The starting design was a 92-residue helical minibinder, modelled against the strands and neighbouring loops of the bacterial thiamine biosynthesis protein ThiS.

Target sequence: MKVRINNNEVETQATTVAELAQEQKLPEKGVAVAISNEMVPRTEWAQRALKEGDDIVILKAFCGG

Starting design: SGELDRLEERIARLFRKAGVPPPAFRRYREPGISQEQILVMEALILVEQFLAPSEAPEMLDIVNRLLPHARGDPKLFRSLQRLRRDVRAMMQ

Modelled complex:
Amino acid sequence: MKVRINNNEVETQATTVAELAQEQKLPEKGVAVAISNEMVPRTEWAQRALKEGDDIVILKAFCGG
Amino acid sequence: SGELDRLEERIARLFRKAGVPPPAFRRYREPGISQEQILVMEALILVEQFLAPSEAPEMLDIVNRLLPHARGDPKLFRSLQRLRRDVRAMMQ
């Protein structure tokens, strides 16, 4: 399926936010995820399904700046 | 907005107290991502993983001041309401 991550089109086999986080090798701490302006708390990552065309924002602490 | 800039600095101070650099998105260089959304996402990072219970009153004030700025975005507003409940639970 195709999604957008921080405005970049990405093809993914992930079906949940948790699977996407693992695929993208996101760190265990310092990460927030939103889909279409809806914040996805970390406790919900395993249950939050991805859809074709989802607009995903990933914010990482420790990126400097 | 001058208030959003002040809230941004307050959140940045909470990151510094936790020993964690804030995310690079603070300069809002990504198209389509508002300052309000970035601040809410930064607050979520702090509340979920780094915020000491002694700092919960400061975060509560920040969240309460962010709420009016999210009124035009129902999903963002609901996220802030959830965050407020979580912060209040830290104070109990």
């Amino acid at each position: 399926m195709k999604v957008r991550i921080n405005n970049n089109e990405v093809e993914t086999q992930a079906t949940t936010v948790a699977e996407l986080a693992q695929e993208q090798k996101l760190p265990e701490k310092g990460v927030a995820v939103a889909i279409s302006n809806e914040m996805v708390p970390r406790t919900e990552w395993a249950q939050r399904a991805l859809k074709e065309g989802d607009d995903i924002v990933i914010l990482k602490a420790f990126c400097g700046g | 907005s001058g208030e959003l800039d002040r809230l941004e600095e307050r959140i940045a101070r909470l990151f510094r107290k936790a020993g964690v650099p804030p995310p690079a998105f603070r300069r809002y260089r990504e198209p389509g991502i508002s300052q309000e959304q970035i601040l809410v996402m930064e607050a979520l990072i702090l509340v979920e993983q780094f915020l000491a219970p002694s700092e919960a009153p400061e975060m509560l004030d920040i969240v309460n001041r962010l709420l009016p700025h999210a009124r035009g975005d129902p999903k963002l507003f609901r996220s802030l309401q959830r965050l407020r409940r979580d912060v209040r639970a830290m104070m109990q």

All structures and binding outcomes here were computed predictions, and nothing was measured experimentally.

The binder's third helix ran through the middle of the interface. Its Met41 lay among target Ala32, Val33, Ala34, Met39, Val57 and Leu59, and its Ile45 covered target Gly30, Val31 and Ala32. Further along, Glu48 and Gln49 hydrogen-bonded to the target backbone. A binder loop carrying Val20, Pro21 and Pro23 met the target from Leu59 to Phe62, while the fifth helix faced target Glu38, Met39, Pro41 and Glu44. Every mutation was made in the binder and compared with the baseline, the best design up to that point.

Val40Ala gave a far better predicted binder and became the baseline. This third-helix position touched target Met39 with either side chain, but after the change binder Leu44 reached that methionine too. The smaller alanine may have let the helix settle more closely around it.

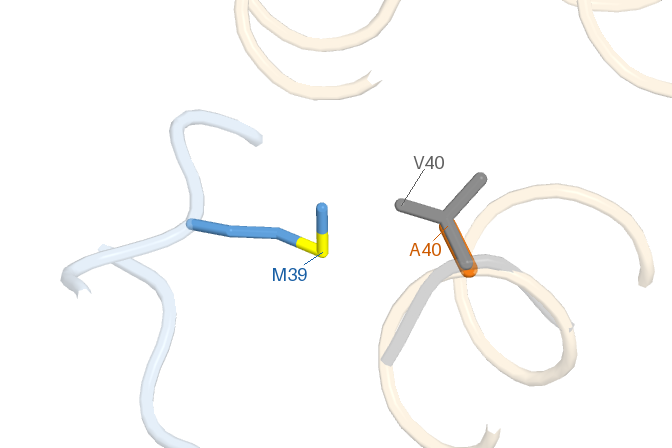
Val40Ala beside target Met39, with the old side chain in gray, the new one in orange and the target in blue. Each close-up shows one of several predicted models, with close polar atoms joined by dashes; a bond that most other predictions lack is treated as absent in the text.

Phe25Leu with Lys75Tyr was predicted to be neutral, so the baseline stayed. In the second helix, leucine kept the phenylalanine's contact with target Leu59, and in the fifth, tyrosine lay against target Glu38 as lysine had. Both positions apparently tolerated a different side chain against the same partner.

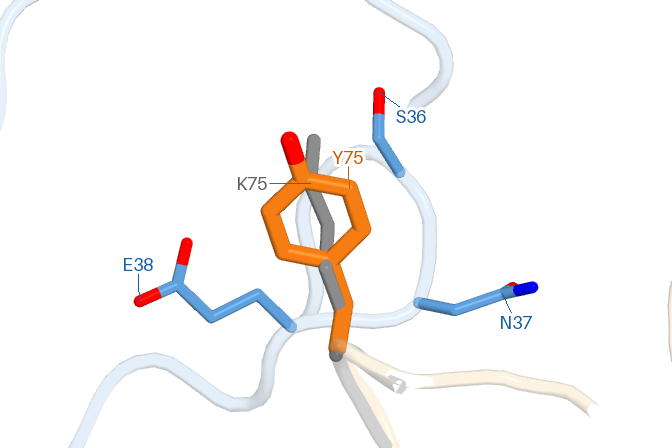
Lys75Tyr with target Ser36, Asn37 and Glu38.

Leu80Phe ranked lower. The fifth-helix leucine had only grazed target Met39, and the phenylalanine made no lasting contact with the target, although binder Leu83 now met that methionine. The contacts explain little here, but the ring may have disturbed the binder's own packing.

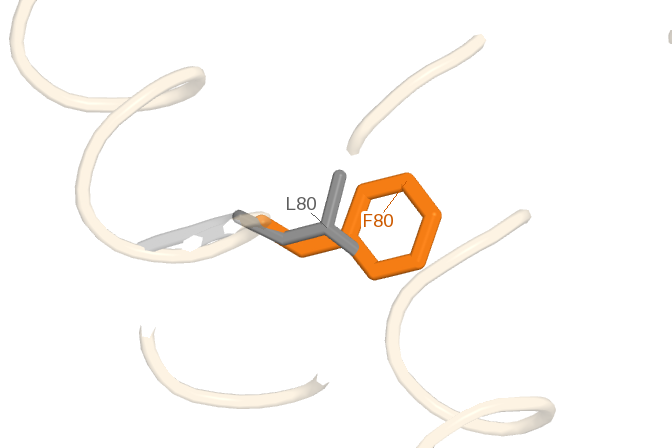
Leu80Phe, with no target residue near enough to be drawn.

Gln49Glu left predicted binding about the same and was not kept. Like the glutamine, the glutamate rested against target Lys29 and hydrogen-bonded to the backbone of target Gly30, and it added a salt bridge to target Arg42. The cost of stripping water from the charges may have offset their attraction.

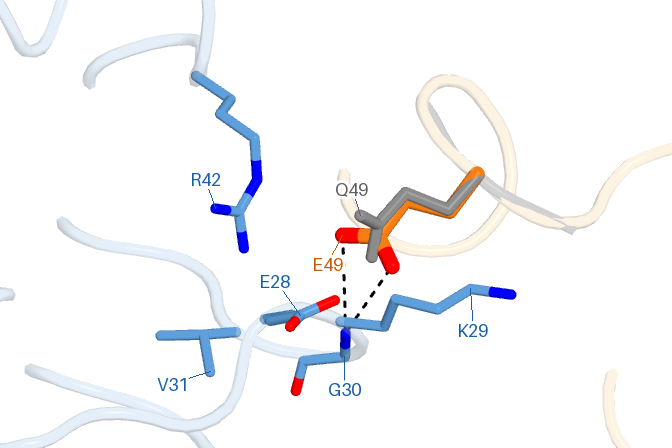
Gln49Glu with target Glu28, Lys29, Gly30 and Arg42.

The mutant combining Glu30Phe and Leu80Phe was expected to be a much weaker binder. In the second helix, Phe30 lay against target Asn6 and Leu59, where glutamate had only brushed target Asn7, while Phe80 again found no steady partner. Contacts shifted elsewhere too, with binder Phe50 leaving target Gly30 and binder Asp73 no longer resting against target Asn37. Since Leu80Phe alone had cost less, Glu30Phe probably added to the loss despite its new contacts.

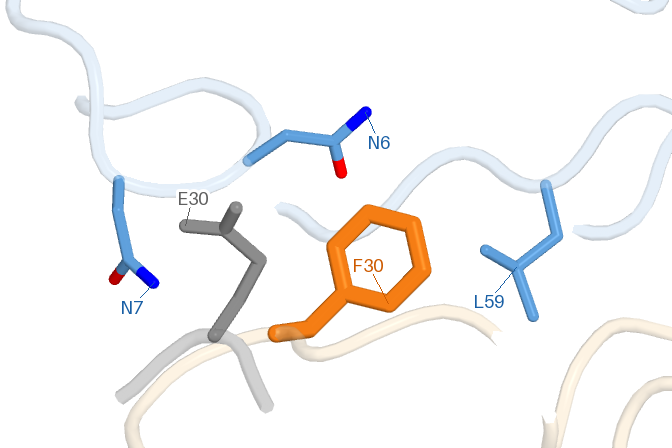
Glu30Phe with target Asn6, Asn7 and Leu59.

Arg26Leu with Ile45Trp was predicted to be strongly deleterious, and the binder could no longer be placed reliably on the target. Arg26, in the second helix, had made no stable target contact, whereas Ile45 had fitted against target Gly30, Val31 and Ala32. Crowding by tryptophan is the likelier cause, although neither mutation was tried alone.

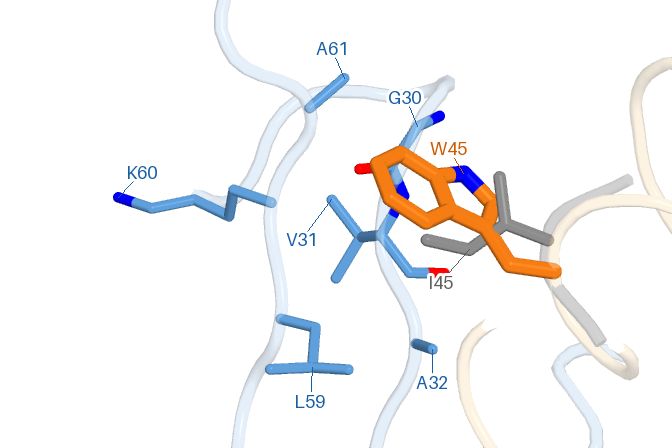
Ile45Trp with target Gly30 to Ala32 and Leu59 to Ala61.

Ala40Trp with Met41Val ranked far lower and yielded no dependable model of the complex. Tryptophan put bulk beside target Met39, where shrinking the side chain had helped. Valine, short and branched, probably could not span the hydrophobic strand surface that binder Met41 had covered. Either change might have been enough.

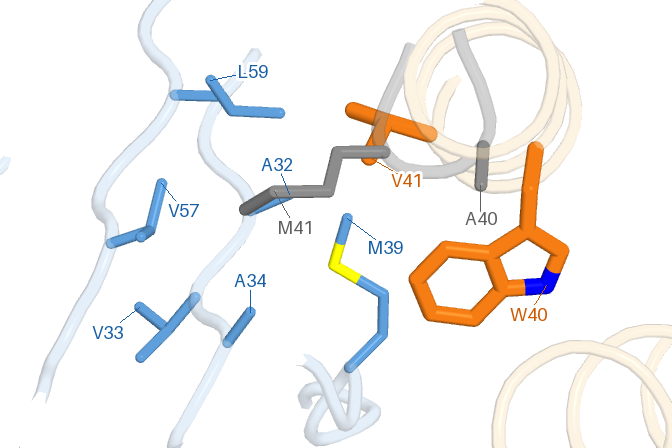
Met41Val and Ala40Trp with target Ala32 to Ala34, Met39, Val57 and Leu59.

Asp73His with Lys75Asn was predicted to be beneficial, and both mutations joined the baseline. Loop residue 73 gave up its hydrogen bond to target Asn37 and kept only a glancing contact. Asn75 still touched target Glu38, but also met target Asn37 and hydrogen-bonded to the backbone of target Ser36. Binder Gln37 gained a hydrogen bond to target Asn37 as well. A short amide may suit this polar target loop, though the credit cannot be divided between the mutations.

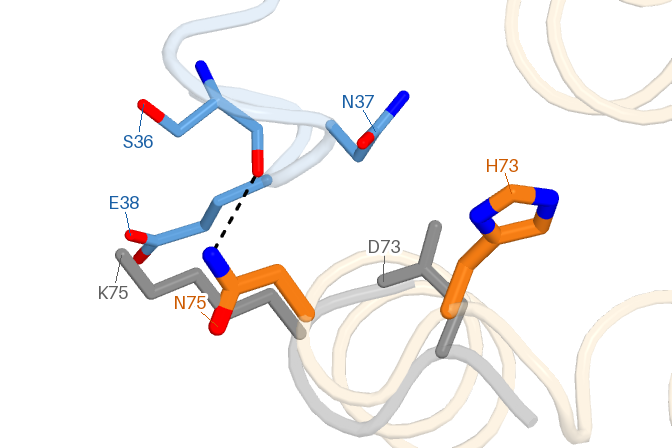
Lys75Asn and Asp73His with target Ser36, Asn37 and Glu38.

Gln37Lys with Leu83Phe made a poorer predicted binder. In the third helix, Lys37 kept the hydrogen bond to target Asn37 and reached target Val57, while in the fifth, Phe83 engaged target Met39 more fully than leucine had. These added contacts do not explain the drop, though a charge beside the nonpolar valine could have been costly.

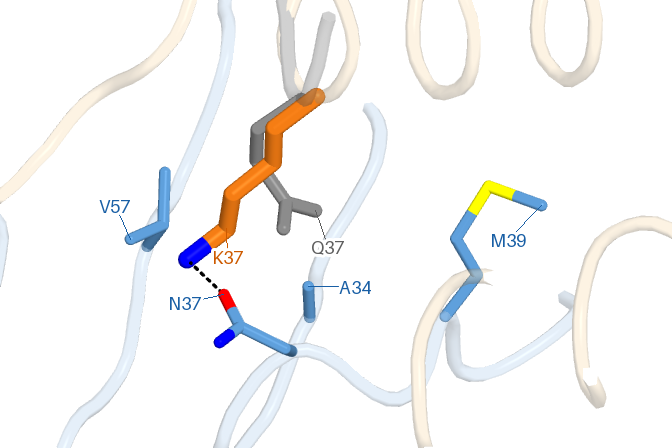
Gln37Lys with target Ala34, Asn37, Met39 and Val57.

For Ile45Glu with Gln49Glu, the predicted effect was strongly negative. Glu45 stayed against target Gly30 and Val31 but lost target Ala32, and Glu49 again formed a salt bridge with target Arg42. Gln49Glu alone had been neutral on an earlier baseline, which points to Ile45Glu. A carboxylate presumably fares badly on the nonpolar patch that isoleucine had covered.

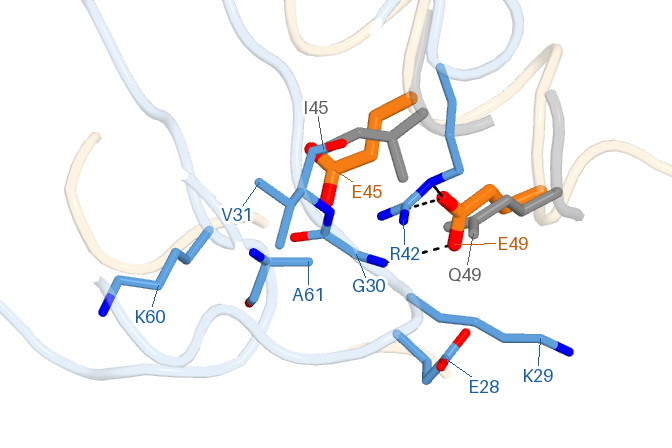
Ile45Glu and Gln49Glu with target Glu28 to Val31 and Arg42.

Glu48Arg with Leu76Gln was expected to bind much more weakly, and its position on the target was uncertain. Glu48 had lain against target Pro41 and Arg42, accepting a hydrogen bond from the latter's backbone. An arginine side chain cannot accept that bond and might be repelled by the target arginine. Binder Leu76 had only skimmed target Asn37, but its replacement could also have unsettled the fifth helix.

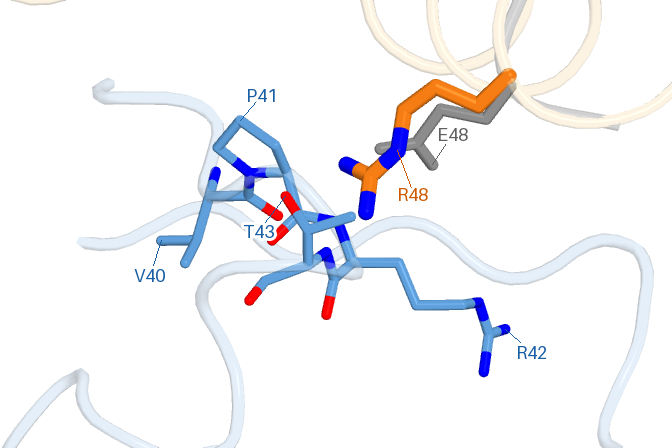
Epitope residues Val40 to Thr43 of the target beside Glu48Arg, with the mutant laid onto the baseline's pose.

Met41Val with Glu48Ser also ranked far lower, with no trustworthy bound arrangement. Both mutations shortened third-helix side chains. Valine likely left a gap over the target's strands, and serine was probably too short to reach the backbone of target Arg42.

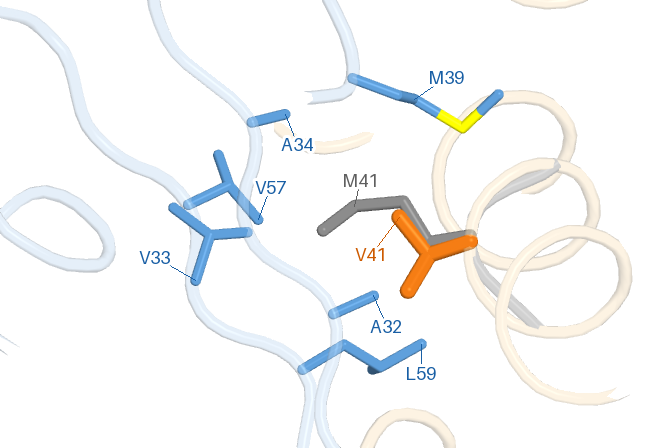
Met41Val laid onto the baseline's pose, with target Ala32 to Ala34, Met39, Val57 and Leu59.

Ile45Glu with Phe50Trp was a far poorer predicted binder. Glu45 hydrogen-bonded to the backbone of target Gly30 but lost target Val31 and Ala32. Further along the helix, Trp50 kept target Lys29 and lost target Phe62, and binder Gln49 lost its bond to the backbone of target Glu28. The new hydrogen bond evidently did not make up for these losses.

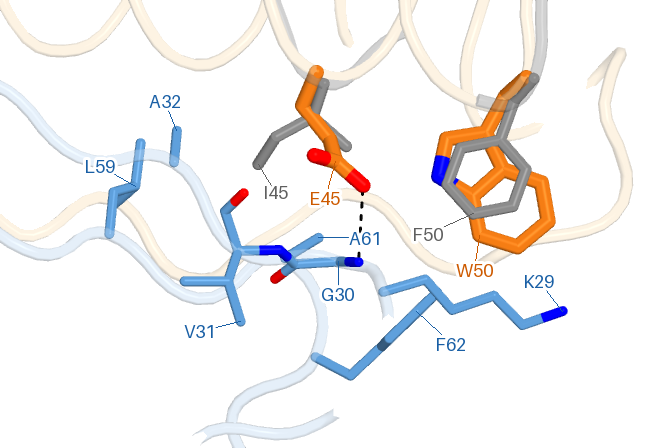
Ile45Glu and Phe50Trp with target Lys29 to Ala32 and Phe62.

Gly32Asn with Ile45Thr was predicted to be highly deleterious. Loop residue 32 remained at the fringe of target Asn7, though neighbouring binder Pro31 lost its backbone hydrogen bond to that residue. Thr45 retained only target Gly30, and binder Phe50 came away from target Phe62. Threonine is branched like isoleucine, but may have been too small and polar to replace it. Losing the flexible glycine could also have mattered.

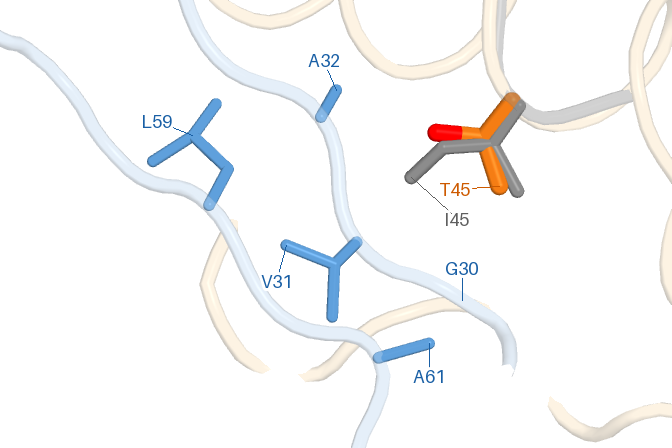
Ile45Thr with target Gly30, Val31, Ala32, Leu59 and Ala61.

Pro31Ser with Gln37Leu ranked higher, and both were carried into the baseline. Ser31, in the second helix, kept the backbone hydrogen bond to target Asn7. Leu37 traded the glutamine's hydrogen bond to target Asn37 for nonpolar contact with target Val57. Elsewhere, binder Pro21 gained a backbone-to-backbone hydrogen bond with target Phe62, and binder Pro23 met target Leu59. Leucine plausibly suited the valine better than lysine had, although the serine may have contributed.

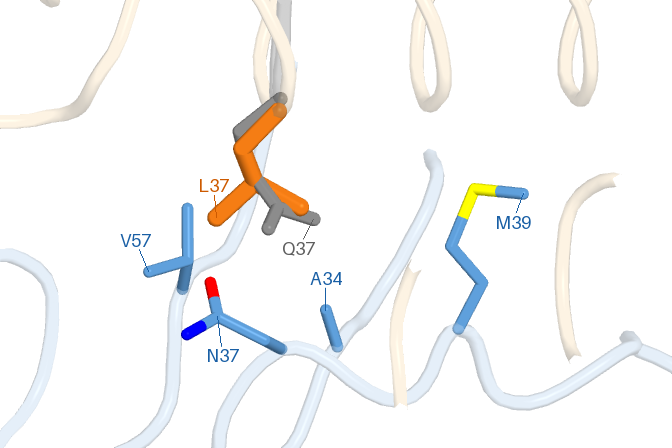
Gln37Leu with target Ala34, Asn37, Met39 and Val57.

Pro23Tyr with Met41His had a large negative predicted effect. His41 kept most of the methionine's partners and hydrogen-bonded to the backbone of target Ala34, but lost target Met39. Tyr23 exchanged target Lys60 for Phe62, and binder Pro21 lost its backbone bond. Burial of a polar ring and a shift in the loop are both plausible causes.

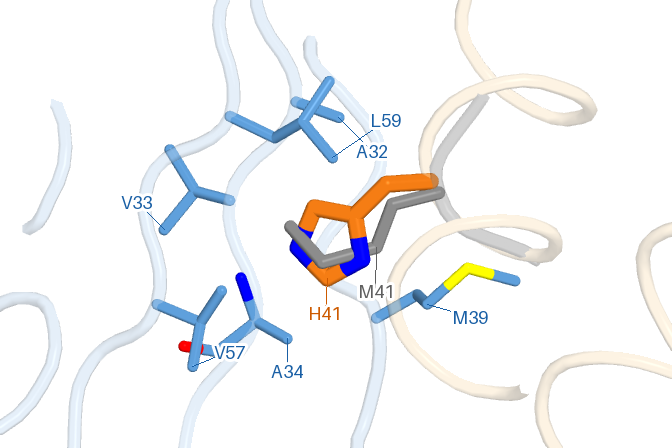
Met41His with target Ala32 to Ala34, Met39, Val57 and Leu59.

Glu48Leu with Gln49Tyr was expected to be a far weaker binder, and no reliable placement emerged. The original side chains had hydrogen-bonded to the target backbone, Glu48 at Arg42 and Gln49 at Glu28 and Gly30. Leucine cannot make such bonds, and tyrosine probably held its hydroxyl too far out to substitute.

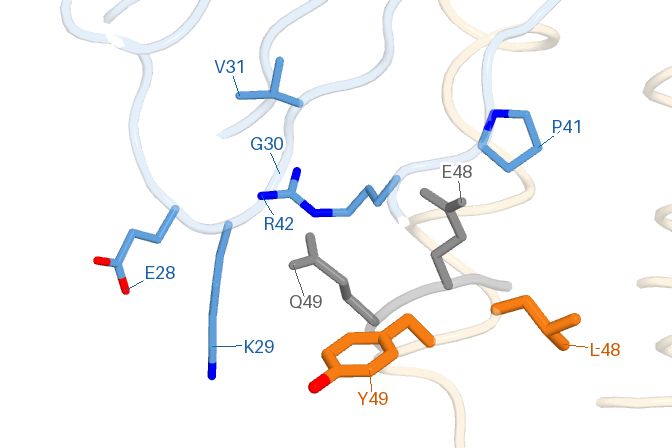
Gln49Tyr and Glu48Leu laid onto the baseline's pose, with target Glu28 to Val31, Pro41 and Arg42.

Glu42Asn with Leu80Pro ranked much lower. In the third helix, Asn42 made fuller contact with target Leu59 than glutamate had, while position 80 still only grazed target Met39. Binder Arg78 gained a salt bridge to target Glu38, but binder Pro21 lost its backbone bond and binder Asn75 left target Asn37. Proline, which lacks a backbone amide hydrogen, may have distorted the fifth helix.

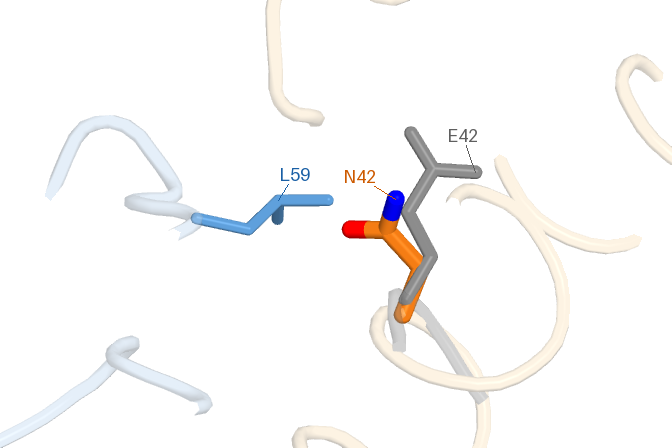
Glu42Asn beside target Leu59.

Pro23Tyr with Ser79His gave a much poorer predicted binder. In the fifth helix, His79 preserved the serine's contact and hydrogen bond with target Met39. Tyr23, however, left target Leu59, Lys60 and Ala61 for Phe62 and Cys63, and binder Pro21 lost its hold on target Phe62. Both mutants carrying Tyr23 broke that backbone bond, suggesting that proline helped position the loop, though Pro23Tyr was never tried alone.

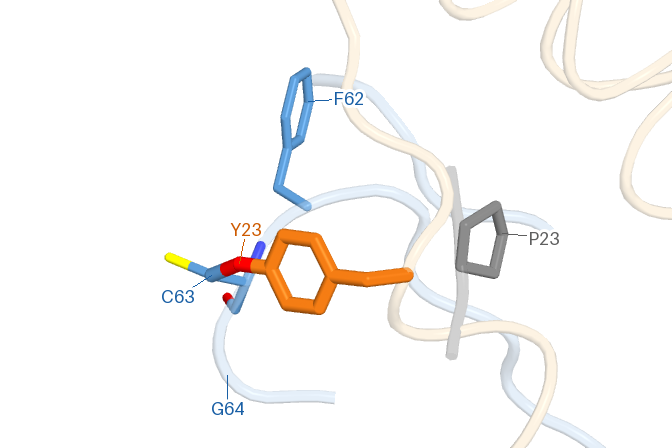
Pro23Tyr with target Phe62, Cys63 and Gly64, the baseline binder laid onto the mutant's pose.

The best design overall carried Pro31Ser, Gln37Leu, Val40Ala, Asp73His and Lys75Asn. It was a far better predicted binder than the start, and its interface was modelled with confidence.

Final design: SGELDRLEERIARLFRKAGVPPPAFRRYRESGISQELILAMEALILVEQFLAPSEAPEMLDIVNRLLPHARGHPNLFRSLQRLRRDVRAMMQ

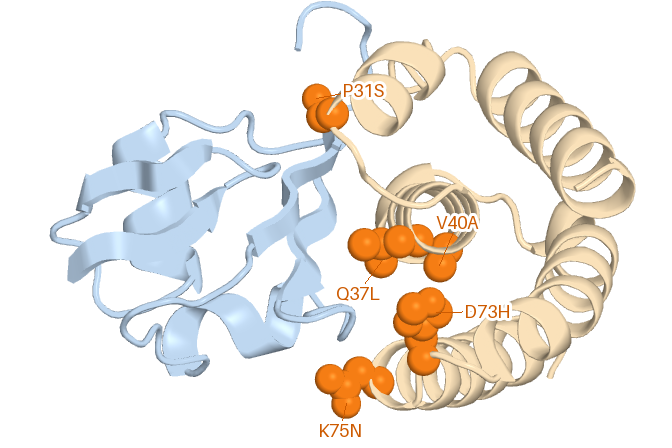
The final complex, with the target in pale blue, the binder in pale orange and side chains that differ from the start as orange spheres.

Against ThiS, the predictions favored a closely fitted hydrophobic face on the binder's third helix: flexible Met41 across the target's strands, Ile45 over target Gly30 to Ala32, Leu37 against target Val57, and a small residue at 40 beside target Met39. Val40Ala was the only gain traced to a single mutation. Around this core they favored polar side chains that reached the target backbone, namely Glu48, glutamine or glutamate at 49, and Asn75 (introduced with His73), along with the Pro21 and Pro23 loop against target Leu59 to Phe62.

Mostly on the evidence of paired mutations, the predictions disfavored bulk at binder positions 23, 40 and 45, polar or shorter side chains at 41 and 45, lysine at 37, replacement of Glu48, and phenylalanine or proline at 80. An added salt bridge or hydrogen bond did not by itself signal stronger predicted binding, least of all when nonpolar contact was lost.